Interviewer: What is the target, and where does the binder sit?

Designer: It is an archaeal purine nucleoside phosphoramidase. A 77-residue minibinder covers a site made mostly of loops, with a helix near the target's N-terminus. Every structure and outcome here is a computer prediction, with nothing measured.

Interviewer: The target sequence is: MDCVLCKVARGEIPSRKIYEDEYCIGILDLAPCAPGHCLVVPKGHVEKFYDLPDAEITRLFAAAKKVALMIKNAYSPDHVCMFIRGGRLPHLHVALFPSTEGDGVSGFPQSNYPKQTVDLEESAKRLHRGGSEEDFPRGTLR

The starting binder is: MSEIERLAEGVESPEDAERFLREVFEKAGVDPDSMLEAMEKMTKEDIIQLGLDHSDEPEEALEIVADAFEEIRKARQ

In silico complex, binder last:
């Protein structure tokens, strides 16, 4: 696959790399929301984290933890925030950035979702229909 | 008309193109020096892909950004 993040991971497009292991790289975000805002990017082309085998998810989050510790040690923030920002670029990247109270970094990104009351019972029913129909161990249904 | 389209009005020289790109990137919260450095190794499609990830701008507006960089690249040849 020849997307822009694949090229970055192969070193064909320059980046400010702060971490690398066999599976992924950590780079500075070019549009940071805070100093030290990083991306952890798998070297293989994959779009959604839920399309990864569990072992690869584990490696990705282990790398994200190492980068989070680099951010923690460099900036001493109250938190290191992590999220997977969806976008129109089909290559998985995990955002990590420091956040300290009063810094103006809001919790979640802005959303244009229509404001409306959500029927939580209907939501739960829909999620359960999308999941496995396998029996739960009998003790878990109580 | 998008803000990118308005800013692009009157771009006639490589110097205008660089000024335009820097303003677009600054308004988007992007470090202009780092982005211009990275764009040296990007195709037009790479630039458009990156813009799609960072904004809700239509592809047509992102093509204007890519074309402006191409004018800078041509002037350096």
């Amino acid at each position: 696959m020849d997307c822009v993040l694949c090229k970055v991971a192969r070193g064909e497009i320059p980046s400010r790399k702060i971490y690398e292991d066999e599976y992924c790289i950590g780079i500075l975000d070019l549009a940071p929301c805070a100093p030290g805002h990083c991306l952890v990017v798998p070297k293989g082309h994959v779009e959604k984290f839920y399309d990864l085998p569990d072992a690869e998810i584990t490696r990705l989050f282990a790398a994200a933890k190492k980068v989070a510790l680099m951010i923690k040690n460099a900036y001493s923030p109250d938190h290191v925030c992590m999220f997977i920002r969806g976008g129109r670029l089909p290559h998985l990247h995990v955002a990590l950035f420091p956040s300290t109270e009063g810094d103006g970094v809001s919790g979640f990104p802005q959303s244009n979702y229509p404001k409306q009351t959500v029927d939580l019972e209907e939501s739960a029913k829909r999620l359960h229909r999308g999941g496995s129909e396998e029996d739960f161990p009998r003790g878990t249904l109580r | 008309m998008s803000e990118i389209e308005r800013l692009a009005e009157g771009v006639e020289s490589p110097e205008d193109a660089e000024r335009f790109l820097r303003e677009v990137f600054e308004k988007a919260g992007v470090d202009p020096d780092s982005m211009l450095e990275a764009m040296e190794k990007m195709t037009k499609e790479d630039i458009i892909q990156l813009g799609l990830d960072h904004s809700d701008e239509p592809e047509e507006a992102l093509e204007i950004v890519a074309d402006a960089f191409e004018e800078i690249r041509k002037a350096r040849q």

How do they meet?

Designer: The binder's fourth helix supplies Asp46, Gln49, Leu52 and Asp53, facing the target's Lys7, Val4, Arg88 and His93 respectively. Its third helix and nearby loops cover target Ile13, Pro14, Leu30 and Ala31.

Interviewer: Round one mutates the binder's aspartate 56 to arginine and glutamate 57 to lysine. How does that affect recognition of the target?

Designer: Predicted recognition looks essentially the same. Arg56 finds no lasting partner, and position 57 loses its backbone hydrogen bond to target Arg88, which therefore seems dispensable. The starting design remains the current lead.

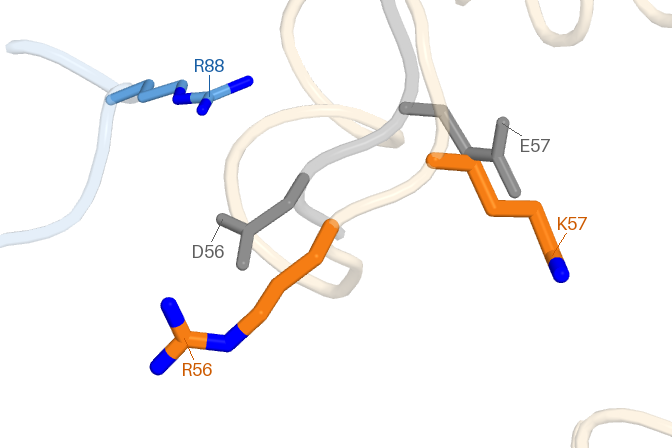
Binder aspartate 56 to arginine and glutamate 57 to lysine near target Arg88, with old side chains gray, new ones orange and target residues blue. These views use one predicted model apiece and draw its polar contacts as dashes; the description keeps to bonds found in a majority of the models.

Interviewer: With glutamine 49 to glutamate and leucine 52 to lysine, would the binder lose grip?

Designer: No, its modelled grip stays about the same. Glutamate, similar in shape to glutamine, keeps the hydrogen bond to target Val4's backbone. Elsewhere, a salt bridge to target Arg88 appears and a hydrogen bond to target His93 goes.

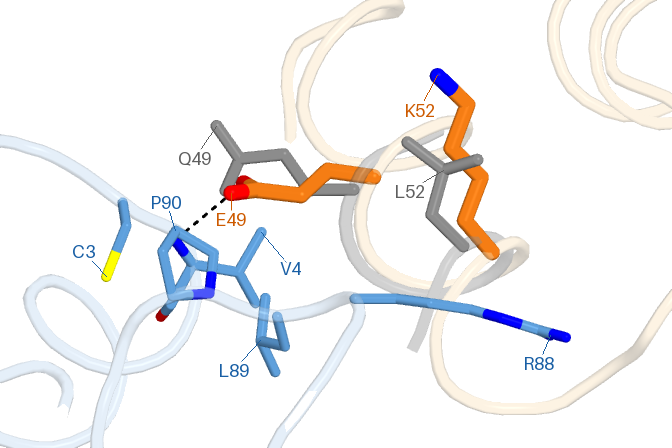
Glutamine 49 to glutamate and leucine 52 to lysine, with target Cys3, Val4, Arg88 and Leu89.

Interviewer: Does aspartate 46 to phenylalanine, with aspartate 53 to threonine, weaken or strengthen the grip?

Designer: It weakens the predicted grip. The aspartates provide a salt bridge to target Lys7 and a hydrogen bond to target His93. Phenylalanine cannot form that bridge, a possible cause, but the variant cannot be placed reliably, so its contacts are unknown.

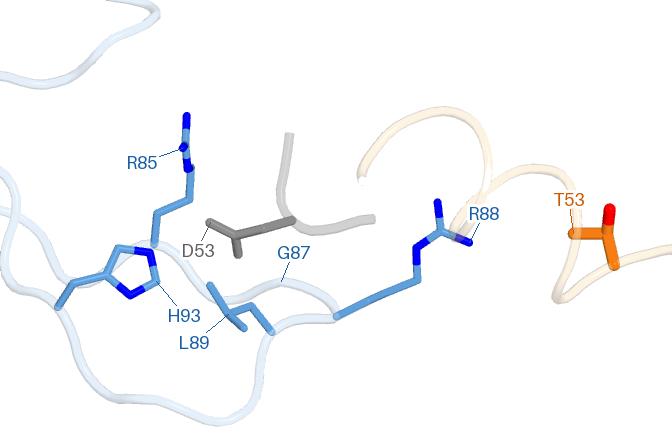
Aspartate 53 to threonine, laid onto the earlier pose, with target Arg85, Leu89 and His93.

Interviewer: Do aspartate 46 to glutamate and aspartate 53 to lysine weaken the interaction?

Designer: No, the computed interaction is essentially unaffected. Glu46 keeps the negative charge and the bridge to target Lys7. Lys53 pairs with target Asp29 and lies along Leu89 and His93, so position 53 apparently need not be acidic.

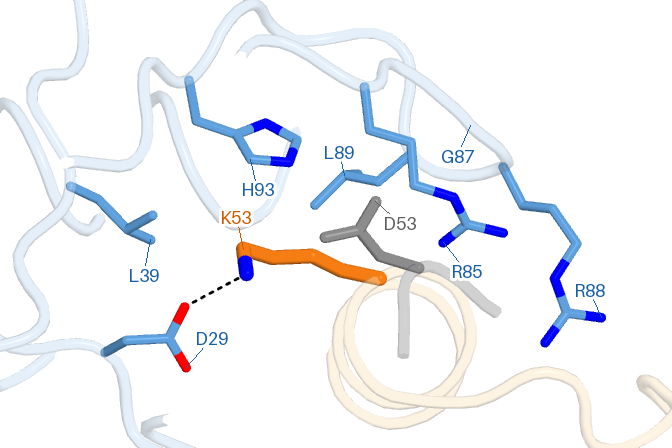
Aspartate 53 to lysine, with target Asp29, Leu39, Leu89 and His93.

Interviewer: Does leucine 52 to tryptophan bring stronger binding than the current lead's?

Designer: No, predicted binding roughly matches it. The large ring rests against target Arg88, as leucine does, but the backbone hydrogen bond is lost and the extra bulk reaches no new partner.

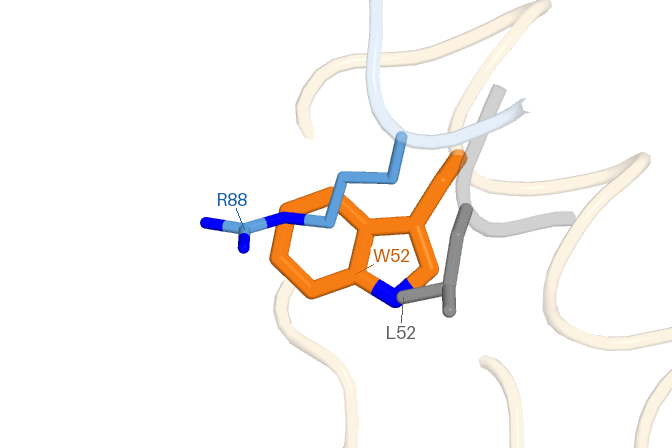
Leucine 52 to tryptophan beside target Arg88.

Interviewer: What do glutamate 37 to asparagine and serine 55 to phenylalanine do to recognition?

Designer: It looks much the same in the prediction. Position 37 only grazes target Pro14 either way. Phe55 gives up a backbone hydrogen bond to target Arg88 and merely brushes Ala31, so its ring probably buries little.

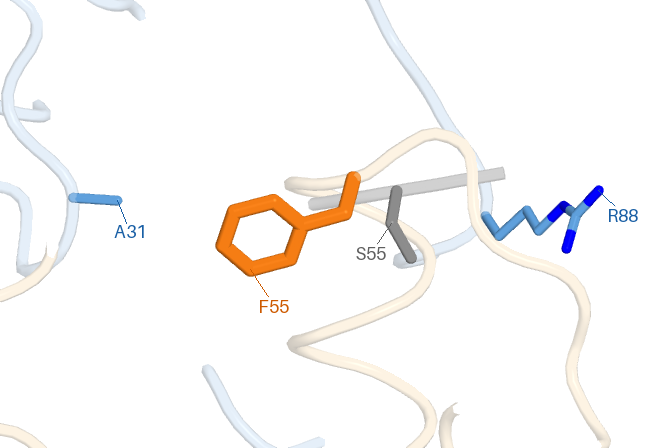
Serine 55 to phenylalanine, with target Ala31 and Arg88.

Interviewer: Would a leucine 52 to tyrosine variant lose grip?

Designer: No, its expected grip stays level. Like tryptophan, tyrosine leans on target Arg88 without the backbone hydrogen bond. Aromatic rings can stack with arginine, but that brings no evident advantage here.

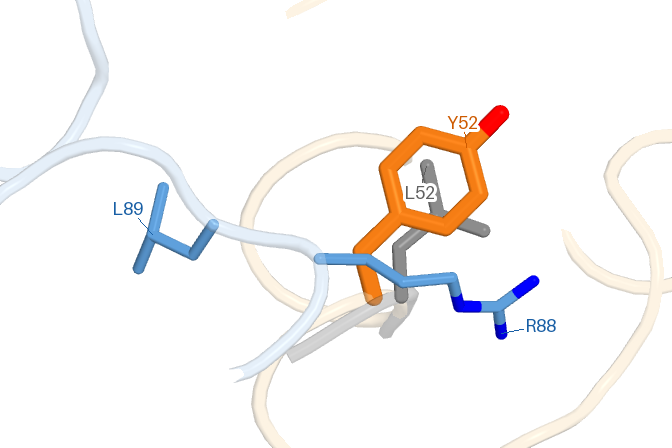
Leucine 52 to tyrosine, with target Arg88 and Leu89.

Interviewer: Does aspartate 31 to glutamate weaken or strengthen the grip?

Designer: Neither, the modelled grip is essentially unchanged. This loop residue's backbone hydrogen bond with the backbone of target Leu30 gives way to a glancing contact, apparently at little cost.

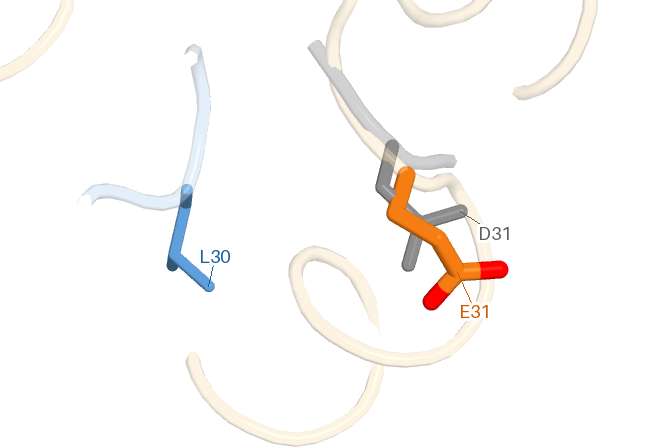
Aspartate 31 to glutamate beside target Leu30.

Interviewer: Does leucine 52 to aspartate weaken the interaction?

Designer: No, the predicted interaction is about the same. Asp52 adds a salt bridge to its neighbour, target Arg88, while binder Ser55 loses its backbone hydrogen bond to that arginine. The two changes may offset each other.

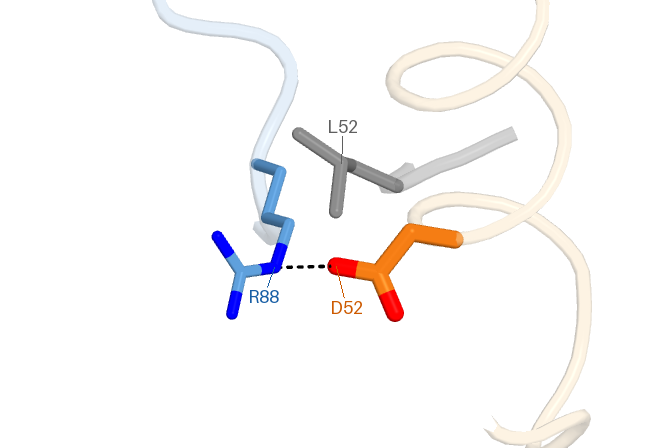
Leucine 52 to aspartate beside target Arg88.

Interviewer: Do aspartate 46 to glutamine and histidine 54 to methionine bring stronger binding?

Designer: No, predicted binding weakens. His54 only skims target Asp29 and Ala31, whereas Asp46 bridges to target Lys7. The variant has no dependable placement, and neither mutation is isolated. Still, both rounds that remove the charge at 46 fare worse while glutamate is tolerated, suggesting the acid matters.

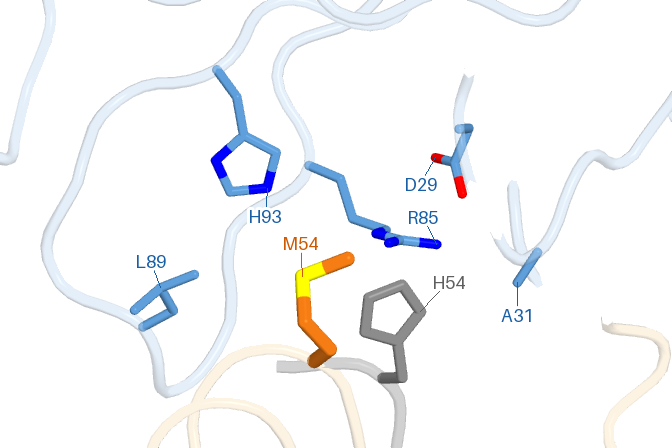
Histidine 54 to methionine, laid onto the earlier pose, with target Asp29, Ala31 and Arg85.

Interviewer: Still on the starting design, how do leucine 52 to tyrosine and aspartate 53 to leucine affect recognition?

Designer: Predicted recognition improves greatly, and this becomes the current lead. Tyr52 stays against target Arg88. Where Asp53 touches target Leu89 and hydrogen-bonds to His93, Leu53 nestles among the target's Leu5, Leu39, Leu89 and His93. Binder His54 also gains a hydrogen bond to target Asp29, while binder Lys41 eases away from target Ile13 and Pro14.

Tyrosine alone makes little difference, so the gain points to Leu53, at least alongside Tyr52. A leucine-lined pocket probably prefers a hydrophobic side chain to a charged one, which must shed water to enter.

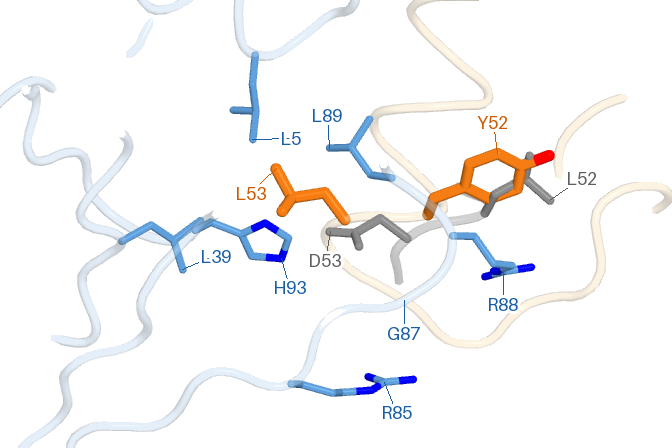
Leucine 52 to tyrosine and aspartate 53 to leucine, with target Leu5, Leu39, Arg88, Leu89 and His93.

Interviewer: Would that lead lose grip with glycine 29 to asparagine and aspartate 56 to serine?

Designer: No, its computed grip holds steady. Position 29 shifts from brushing target Leu30 to brushing Pro32. Ser56 loses the salt bridge that Asp56 now makes with target Arg85, so that bridge looks optional. Neither mutation is kept.

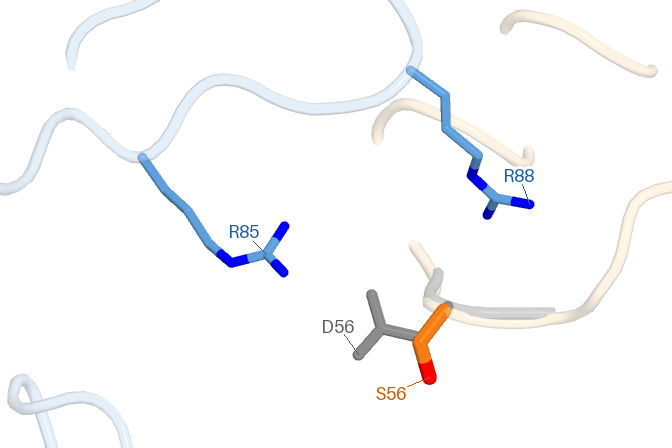
Aspartate 56 to serine, with target Arg85 and Arg88.

Interviewer: Does lysine 41 to tyrosine weaken or strengthen the grip?

Designer: It strengthens the predicted grip and joins the current lead. Lys41, in the third helix, hardly reaches target Glu12, Ile13 and Pro14, whereas tyrosine settles against Ile13 and Pro14. A broad ring likely covers this nonpolar patch better than a flexible, charged chain.

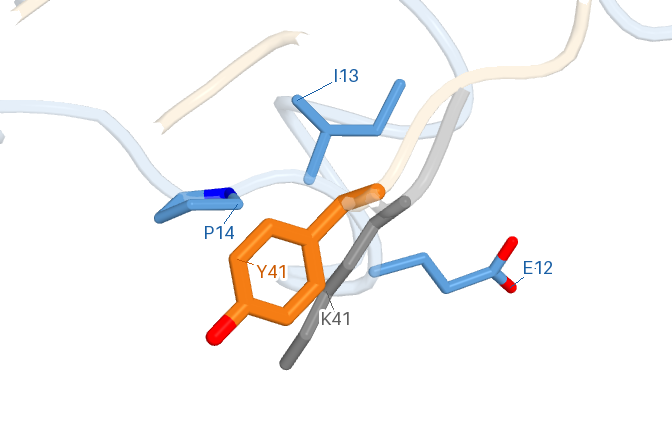
Lysine 41 to tyrosine, with target Glu12, Ile13 and Pro14.

Interviewer: Do glycine 29 to glutamate and alanine 38 to leucine weaken the interaction?

Designer: No, the modelled interaction tightens, and both are carried forward. Ala38 only grazes target Ile13, but the longer leucine sits against Pro14. Position 29 goes from faint contacts to none that persist. Binder Leu50 also meets target Leu30, while binder Ser34 loses a hydrogen bond to target Arg16. Added hydrophobic contact is a plausible reason, though neither mutation is tested alone.

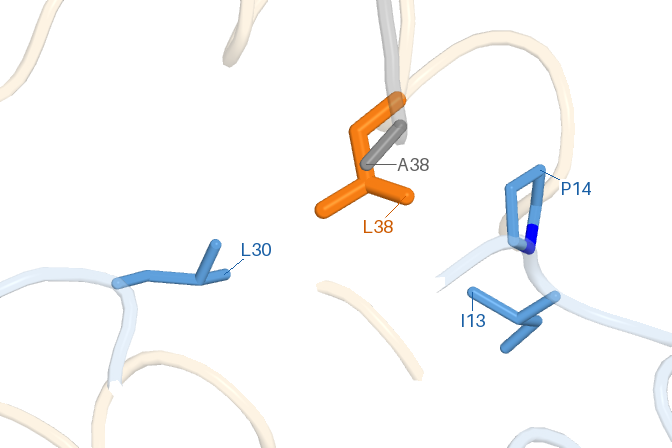
Alanine 38 to leucine, with target Ile13, Pro14 and Leu30.

Interviewer: Do threonine 43 to aspartate and glutamine 49 to glutamate bring stronger binding than this lead's?

Designer: No, expected binding is comparable, so the lead stands. Glu49 preserves glutamine's contacts, and Asp43 turns a light touch on target Lys7 into a salt bridge. That lysine already pairs with binder Asp46, perhaps leaving little to gain.

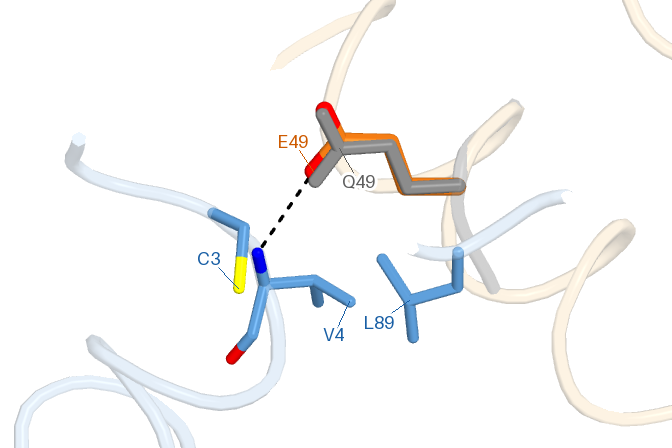
Glutamine 49 to glutamate, with target Cys3, Val4 and Leu89.

Interviewer: What is the effect on recognition of tyrosine 52 to lysine and aspartate 56 to glycine?

Designer: Predicted recognition suffers, so both are dropped. Lys52 retains contact with target Arg88 but not Leu89, Gly56 loses the bridge to target Arg85, and binder Gln49 leaves target Cys3. Earlier rounds tolerate both Lys52 and the loss of that bridge, so the cause is unclear. The combined losses or glycine's flexibility may be responsible.

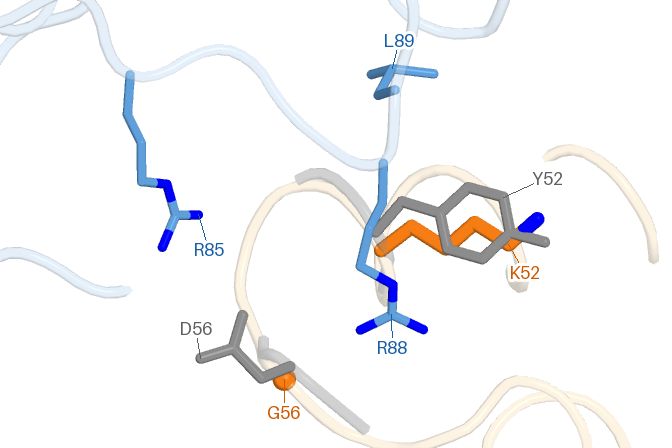
Tyrosine 52 to lysine and aspartate 56 to glycine, with target Arg85, Arg88 and Leu89.

Interviewer: With glutamate 57 to tyrosine and glutamate 59 to aspartate, would the binder lose grip?

Designer: No, its predicted grip is about the same, and the lead stays. Position 57 bonds to target Arg88 through its backbone, which tyrosine also supplies. Position 59 goes from a slight contact to a salt bridge with that arginine, without evident benefit.

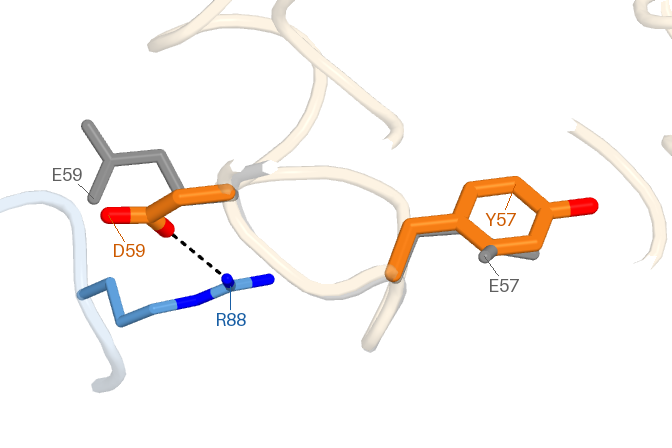
Glutamate 57 to tyrosine and glutamate 59 to aspartate beside target Arg88.

Interviewer: Do histidine 54 to serine and aspartate 56 to serine weaken or strengthen the grip?

Designer: Neither, the computed grip is essentially unchanged. The serines give up a hydrogen bond to target Asp29, contact with Leu30 and the bridge to Arg85, suggesting these are secondary. The current lead is retained.

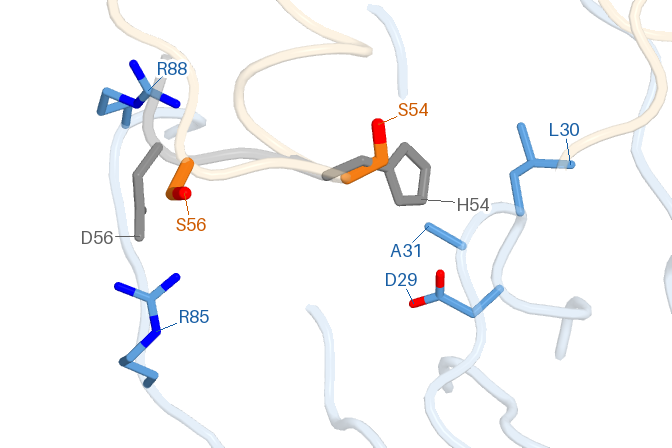
Histidine 54 and aspartate 56 to serine, with target Asp29, Leu30, Ala31, Arg85 and Arg88.

Interviewer: Which design comes out best overall?

Designer: The one carrying Glu29, Leu38, Tyr41, Tyr52 and Leu53, predicted to bind far better than the start, with a confidently modelled interface. Its sequence is: MSEIERLAEGVESPEDAERFLREVFEKAEVDPDSMLELMEYMTKEDIIQLGYLHSDEPEEALEIVADAFEEIRKARQ

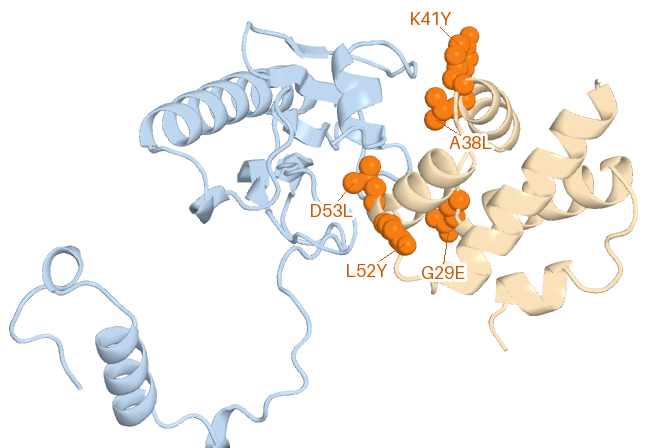
The whole final complex, target pale blue and binder pale orange, with side chains that differ from the start as orange spheres.

Interviewer: So what does this target want from a binder?

Designer: The predictions chiefly favor hydrophobic contact in two places. One is leucine at binder position 53, among target Leu5, Leu39, Leu89 and His93. The other is an aromatic ring at 41, probably helped by leucine at 38, over target Pro14. They also appear to favor an acid at 46 for target Lys7, and accept glutamine or glutamate at 49 for target Val4's backbone.

Binder position 52 is permissive in the starting design, though tyrosine covers both target Arg88 and Leu89 in the best one. The predictions argue against removing the charge at 46 or combining lysine at 52 with glycine at 56. Extra salt bridges to target Lys7 or Arg88 bring no clear predicted gain, so the nonpolar pocket and patch come first.